The target was a TnsA endonuclease N-terminal domain-containing protein from Bacillaceae.

Target sequence: MYQPIKMKRSTKYGNNYWHGYSPKVKRDVHFFSDLEYEHWLLVECDPNIETFCEQPLKVSYLHNDKMKSSIFDMWVQYSNGTEEFREIKYQSHLEPNHKKYLETSKQISVQKNWCSEKNIQYSLQTDDVIRSNMILLDNCRIIVSFVRLYYQMHKQLLQSIISFLSDKKASISSLCEYFTSLPTHSDQDVKIAIFYGLYIGVLKGSLGTQPITNGMEVWI

Starting minibinder sequence: MSENERRRELHEKFMKILEILEELLKTPLSKEEKKAVSDAIFIVFKIMARFGLHPFGDIRYRRR

Predicted structure:
């Protein structure tokens, strides 16, 4: 298990600093660009990712006869126990005519070789990949908004929703209508339970292809 | 006004709207009134997502 390396303000980070709380890792998390934050939304809302650590590990290498260091942007562990280190880069930095191409290529090569020697997966997460599905990104923003509202009282409601669905599909609106027919639950409580279920993966939905609406169907 | 300034101002305004809507849910409301407020919160979350804004508890800074 890794702990995030404390990061100082530097010229290599983007314009925005992000500070939030992650229920998945049960601690504050810090990101130093919009692209890193967007990648985190995908990690946080991926039920196949068990845990993660931002800025998990530093590696050292020689470049032009000088010692350099590089910190991976992310480490993830999947539910099956597989580990992966990730580097987040703009695609433009990977083009041969970009002024940072040689430095970026060396950094990636070192990181990839280090992971290969340790038999750990490595991936490069570009803006082309992270932003390829804006529907999914927008849906993840909505999901984390509801997950922040989740309390112990919603646990029983989620179990009732799971039992109700059994092997069928239902829209968010129809689940809200059904579970608010009695005064024990509000429409808001039902939505919180549904989106928490999607977040942990006990409920399924077309999150990659359809914007979240009251008409979106969910299932087990 | 810079794009960063605009985003911060929008975020602050939306957070105030969400606070008001959340406070409204705590008042004695009918089922239909609670549903209307819940749908309004849902709409605000969707608008914020379209603007690339993160609701509840995030702190953002732009470097000069």
């Amino acid at each position: 298990m890794y702990q995030p390396i404390k990061m100082k303000r530097s010229t290599k980070y983007g314009n925005n600093y992000w500070h939030g709380y992650s229920p998945k890792v049960k601690r504050d998390v810090h990101f130093f660009s919009d692209l890193e934050y967007e990648h985190w939304l995908l990690v946080e809302c991926d039920p196949n990712i068990e845990t993660f650590c931002e800025q998990p590990l530093k590696v050292s290498y020689l470049h032009n006869d000088k010692m350099k260091s590089s910190i991976f942007d992310m480490w993830v562990q999947y539910s099956n126990g597989t580990e992966e280190f990730r580097e987040i880069k703009y695609q433009s930095h990977l083009e041969p005519n970009h002024k940072k191409y040689l430095e970026t290529s060396k950094q990636i090569s070192v990181q990839k070789n280090w992971c290969s020697e340790k038999n750990i997966q490595y991936s490069l997460q570009t803006d082309d990949v992270i932003r390829s599905n804006m529907i999914l990104l927008d849906n993840c923003r909505i999901i984390v908004s509801f997950v922040r509202l989740y309390y112990q009282m919603h646990k029983q409601l989620l179990q009732s929703i799971i039992s109700f669905l059994s092997d069928k599909k239902a829209s968010i609106s129809s689940l809200c209508e059904y579970f608010t027919s009695l005064p024990t639950h509000s429409d808001q409580d039902v939505k919180i339970a549904i989106f928490y279920g999607l977040y942990i993966g006990v409920l399924k939905g077309s999150l990659g292809t359809q914007p979240i609406t009251n008409g979106m169907e969910v299932w087990i | 006004m810079s794009e960063n300034e605009r985003r911060r101002e929008l975020h602050e305004k939306f957070m105030k709207i969400l606070e008001i809507l959340e406070e409204l849910l705590k008042t004695p409301l009918s089922k239909e009134e609670k549903k209307a407020v819940s749908d309004a919160i849902f709409i605000v979350f969707k608008i914020m997502a379209r603007f690339g804004l993160h609701p509840f508890g995030d702190i953002r800074y732009r470097r000069r």

All structures, and every verdict on whether a mutation strengthened, weakened or preserved binding, were computed rather than measured.

## Candidate 1

The binder mutations Lys31 to Arg, Phe42 to Asn, Leu53 to Lys and Asp58 to Ala were together predicted to weaken binding greatly. No reliable complex was obtained. In the binder's second helix, Lys31 had hydrogen-bonded to the backbone of target Thr180, and Phe42 had rested against target Phe146, Phe195 and Ile212, among others. The other two positions made little contact. A small polar Asn plausibly suited that hydrophobic patch poorly, but no mutation was isolated.

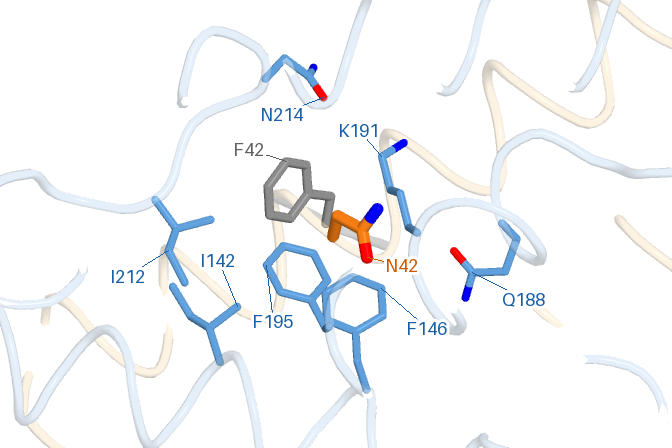
Phe42 to Asn near target Phe146, Phe195 and Ile212, with the old side chain gray, the new one orange and target residues blue. Only one of the repeated predictions is pictured each time, with dashes for its possible hydrogen bonds; a bond that most other predictions lack is treated as absent in the text.

## Candidate 2

Calculations indicated that Pro55 to Arg strongly disfavored complex formation. This binder loop residue had lain against target Ser145, and the variant could not be placed with confidence. A long, charged side chain may have lacked room, and the loop may have missed proline's rigidity.

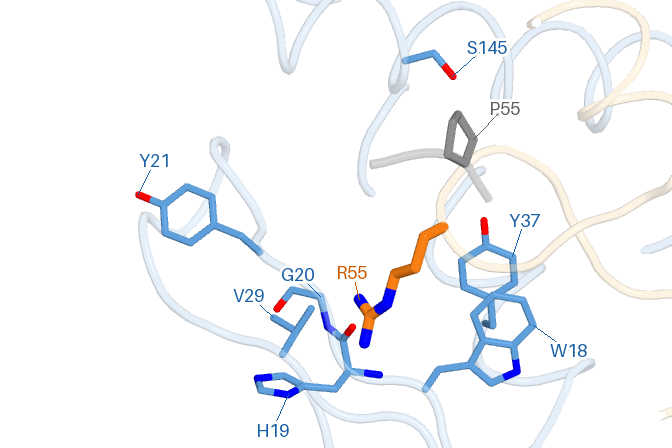
Pro55 to Arg near target Trp18, Tyr37 and Ser145.

## Candidate 3

The Ser38 to Thr variant was modelled as a severely compromised binder. Ser38, in the second helix, had hydrogen-bonded to target Asp187, Gln188 and Lys191. Thr retained the hydroxyl yet gave no dependable pose, suggesting that this snug polar site could not accommodate an extra methyl group.

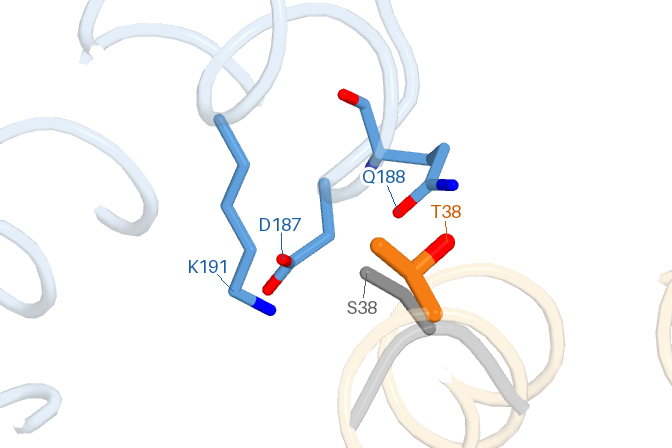
Ser38 to Thr near target Asp187, Gln188 and Lys191.

## Candidate 4

When Pro55 was changed to Lys, predicted binding fell sharply. As with Arg, the binder's placement became uncertain, reinforcing the inference that long, positive side chains fitted poorly beside target Ser145.

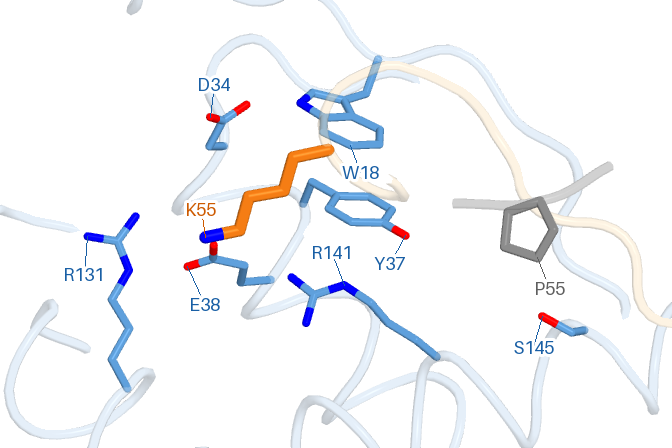
Pro55 to Lys near target Tyr37, Arg141 and Ser145.

## Candidate 5

Phe42 to Leu was expected to raise affinity, and this candidate became the incumbent. Leu kept only target Phe146 from the broad patch that Phe had touched. Elsewhere, binder Lys46 gained a hydrogen bond to the backbone of target Ile212 and binder Phe56 met target Ser145, while binder Ser38 lost its bond to target Asp187 and binder Phe45 left target Leu149. The smaller hydrophobic residue may have let the helix settle differently.

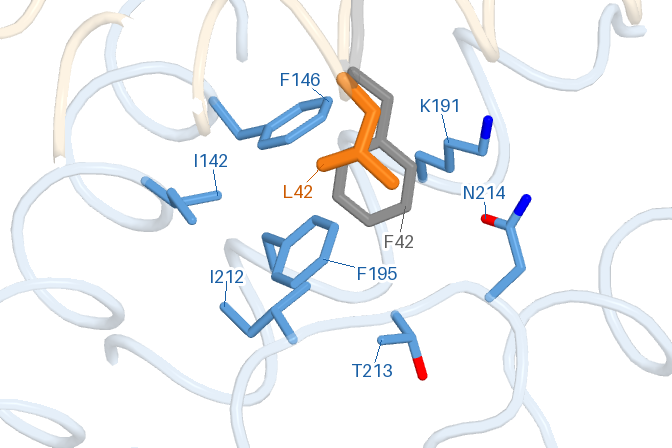
Phe42 to Leu near target Phe146, Phe195 and Ile212.

## Candidate 6

With Leu42 to Gln and Leu53 to Tyr, the predicted complex was much looser than the incumbent's. No credible binding arrangement emerged. Leu42 had contacted target Phe146, whereas loop residue Leu53 only grazed target Arg141. Polarity at position 42 was again a plausible cause, although both candidates that introduced it also altered position 53.

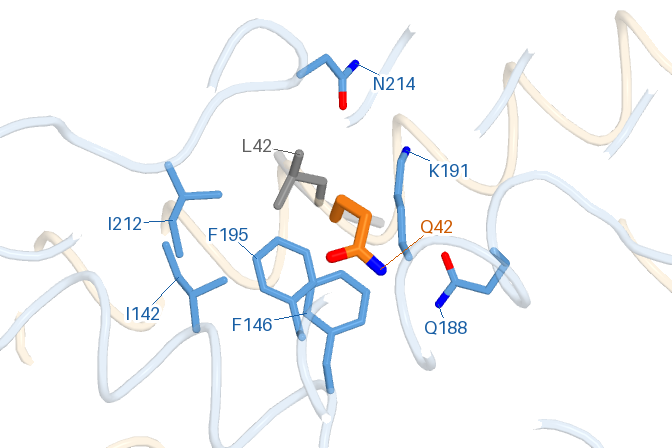
Leu42 to Gln near target Ile142, Phe146 and Phe195.

## Candidate 7

Asn4 to Asp with Arg60 to Tyr improved predicted binding, and both were carried forward. Position 4, in the first helix, remained in marginal contact with target Asn16. In the binder's strand, Arg60 had leaned on target His19. Tyr instead lay against target Arg9 and Tyr17 and formed a backbone hydrogen bond with Tyr17. This suggested better strand pairing, though this candidate alone could not separate the two mutations.

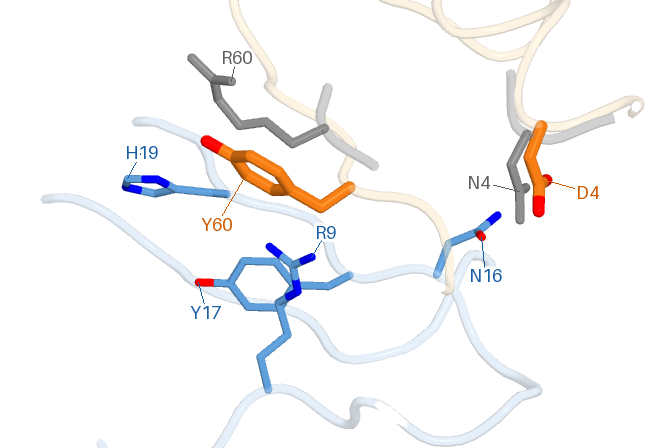
Arg60 to Tyr and Asn4 to Asp near target Arg9, Asn16, Tyr17 and His19.

## Candidate 8

Ser38 to Asp was calculated to disfavor the complex heavily. Ser had been hydrogen-bonding to target Gln188 and Lys191, and Asp yielded no trustworthy pose. Together with the Thr result, this pointed to a size limit, perhaps compounded here by repulsion from target Asp187.

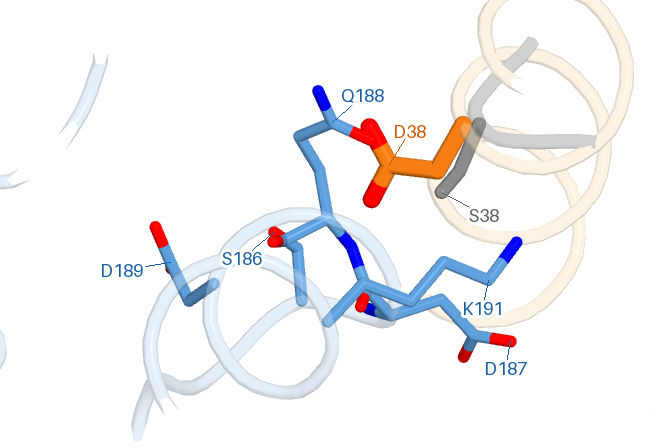
Ser38 to Asp near target Asp187, Gln188, Asp189 and Lys191.

## Candidate 9

The Lys35 to His variant behaved computationally as a much poorer binder. This second-helix position kept its contact with target Asp187 and even added a hydrogen bond, while binder Tyr61 lost contact with target Asn16. These changes did not explain so large a drop, although losing positive charge beside Asp187 may have contributed.

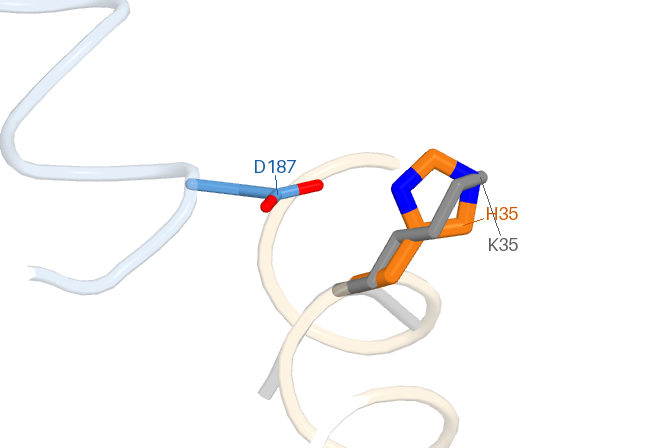
Lys35 to His beside target Asp187.

## Candidate 10

Combining Lys35 to Glu, Ile41 to Trp, Phe45 to Leu and Gly57 to Tyr sent predicted binding steeply down. The complex could not be modelled reliably. Along the second helix, Lys35 had touched target Asp187, Ile41 target Gln188, and Phe45 target Ser145, Phe146 and Leu149. Loop residue Gly57 had only brushed target His19 and Gly20. Charge repulsion, crowding and lost aromatic packing were all possible, and could not be distinguished.

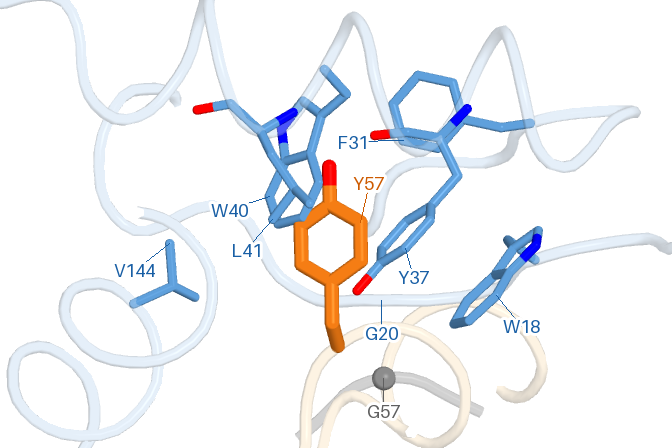
Gly57 to Tyr near target Trp18, Gly20 and Tyr37.

## Candidate 11

Arg64 to Leu was expected to leave affinity essentially intact, and was not retained. The binder's last residue skimmed target Tyr13 as Arg, and target Thr11, Lys12 and Tyr13 as Leu, consistent with a peripheral role.

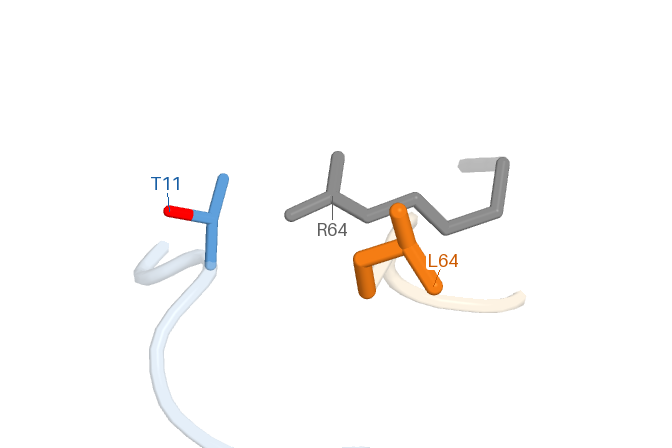
Arg64 to Leu beside target Thr11.

## Candidate 12

The complex bearing Tyr60 to Arg was predicted to be far looser than the incumbent's. Tyr's contacts with target Arg9 and Tyr17, including the backbone bond, gave way to contacts with target Asn16 and Trp18. Arg60 formed a salt bridge with target Asp34, which binder Arg7 lost. The backbone bond to target His19 passed from binder Asp58 to Ile59, suggesting that the strand had slipped. Because Asp4 remained, this reversion showed that Tyr60 itself mattered in the predictions.

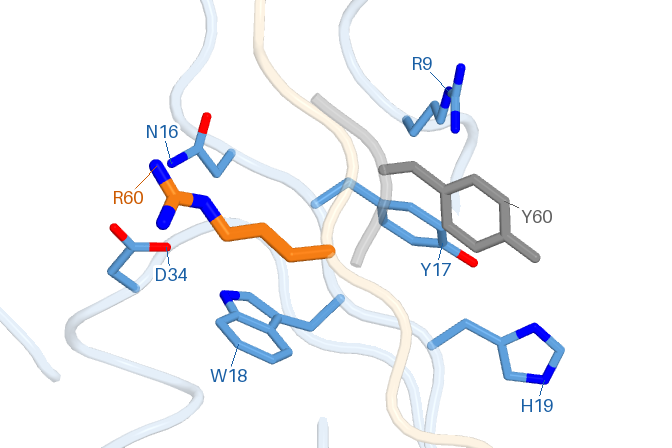
Tyr60 to Arg near target Arg9, Asn16, Tyr17, Trp18 and Asp34.

## Candidate 13

Arg63 to Glu left predicted binding about level, and the incumbent stood. Arg had made only glancing contact with target Thr11, whereas Glu formed a salt bridge with target Arg9. An ion pair on a presumably exposed, mobile tail may have been worth little.

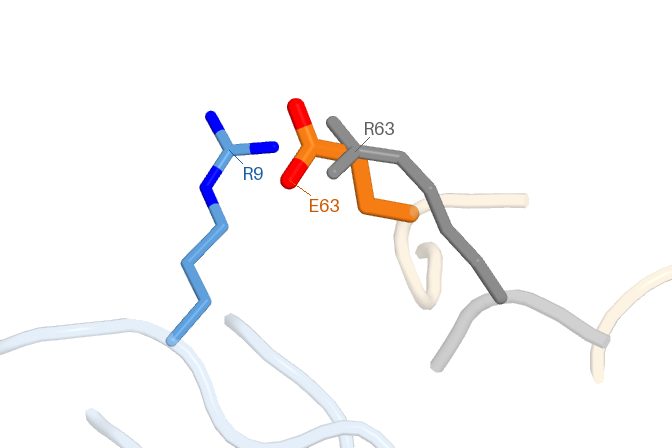
Arg63 to Glu beside target Arg9.

## Candidate 14

Calculations indicated that Tyr60 to Lys strongly disfavored association. Like Arg, Lys abandoned target Arg9 and Tyr17 for Asn16, Trp18 and a salt bridge with Asp34, and binder Arg7 again lost that partner. A positive charge here appeared to draw the strand away from its preferred pairing.

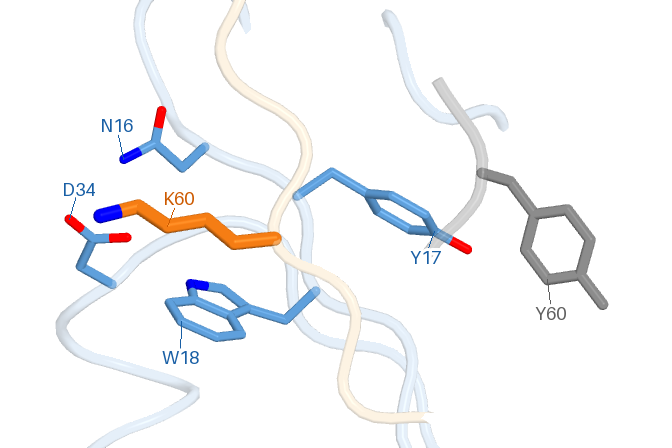
Tyr60 to Lys near target Asn16, Tyr17, Trp18 and Asp34.

## Candidate 15

The His54 to Asp variant was modelled as an improved binder and became the incumbent. This loop position kept its hydrogen bond to target Tyr37, gave up contact with target Trp40 and gained a salt bridge with target Arg141. The backbone of binder Gly52 also bonded to Arg141, while binder Ser38 lost its bond to the backbone of target Gln188. Charge complementarity with Arg141 probably helped anchor the loop.

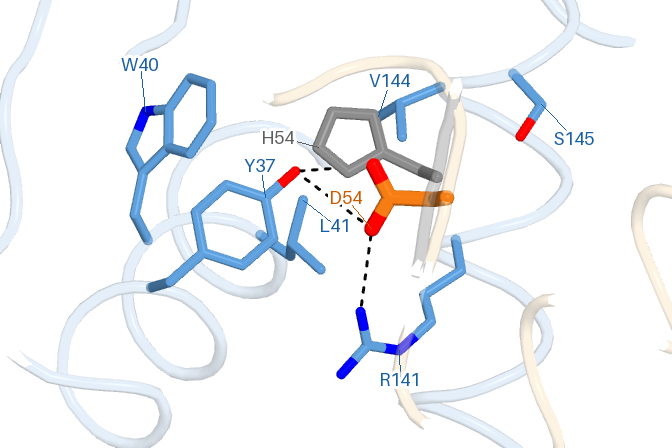
His54 to Asp near target Tyr37, Trp40 and Arg141.

## Candidate 16

When Pro55 to Ala, Phe56 to Ala, Ile59 to Phe and Tyr61 to Pro were combined, predicted binding went up, and all four were kept. In the loop, Ala55 preserved contact with target Ser145 and Arg148 and added a backbone hydrogen bond to Ser145, so proline's rigidity was apparently dispensable here. Phe56 had touched target Pro23, Trp40, Leu41, Glu44 and Val144, of which Ala kept only Val144.

In the strand, Phe59 lay against target Asn16 and Trp18, as Ile had. Position 61 exchanged a slight contact with target Asn16 for a backbone hydrogen bond to target Arg9, and binder Ser38 recovered its bond to the backbone of target Gln188. A slimmer loop may have seated better, but no single mutation could be credited.

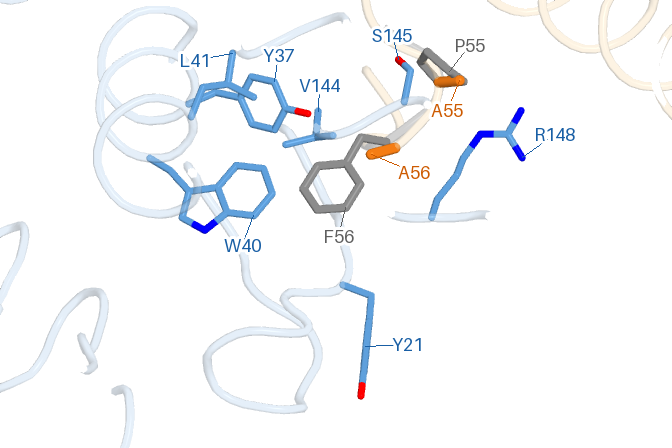
Phe56 to Ala and Pro55 to Ala near target Trp40, Leu41, Val144, Ser145 and Arg148.

## What the predictions favored

Candidate 16 was the best design overall, with a confidently modelled interface and far stronger predicted binding than the start.

Final sequence: MSEDERRRELHEKFMKILEILEELLKTPLSKEEKKAVSDAILIVFKIMARFGLDAAGDFYPRRR

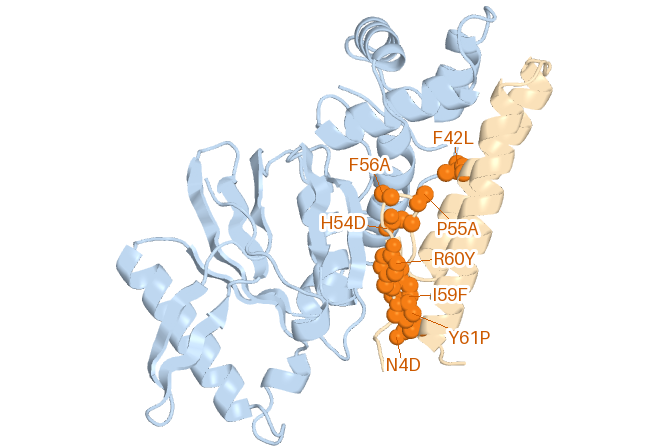
The whole final complex, with the target pale blue, the binder pale orange and side chains that differ from the start as orange spheres.

The predictions favored a binder that engaged this target through a helix, a loop and a strand. The second helix did best with small, polar Ser38 against target Gln188 and Lys191, Lys35 beside target Asp187, and hydrophobic Leu42 against target Phe146, which Phe45 also contacted. The loop favored acidic Asp54 between target Tyr37 and Arg141, and accepted small residues at 55 and 56 near target Ser145 and Val144. The strand paired with target Tyr17 and His19 and preferred aromatic Tyr60, which left target Asp34 to binder Arg7.

The predictions argued against Thr or Asp at 38, His at 35, and Arg or Lys at 55 or 60. Polar residues at 42 were also suspect, though tested only in combination. The mutations tried at 63 and 64 made little predicted difference.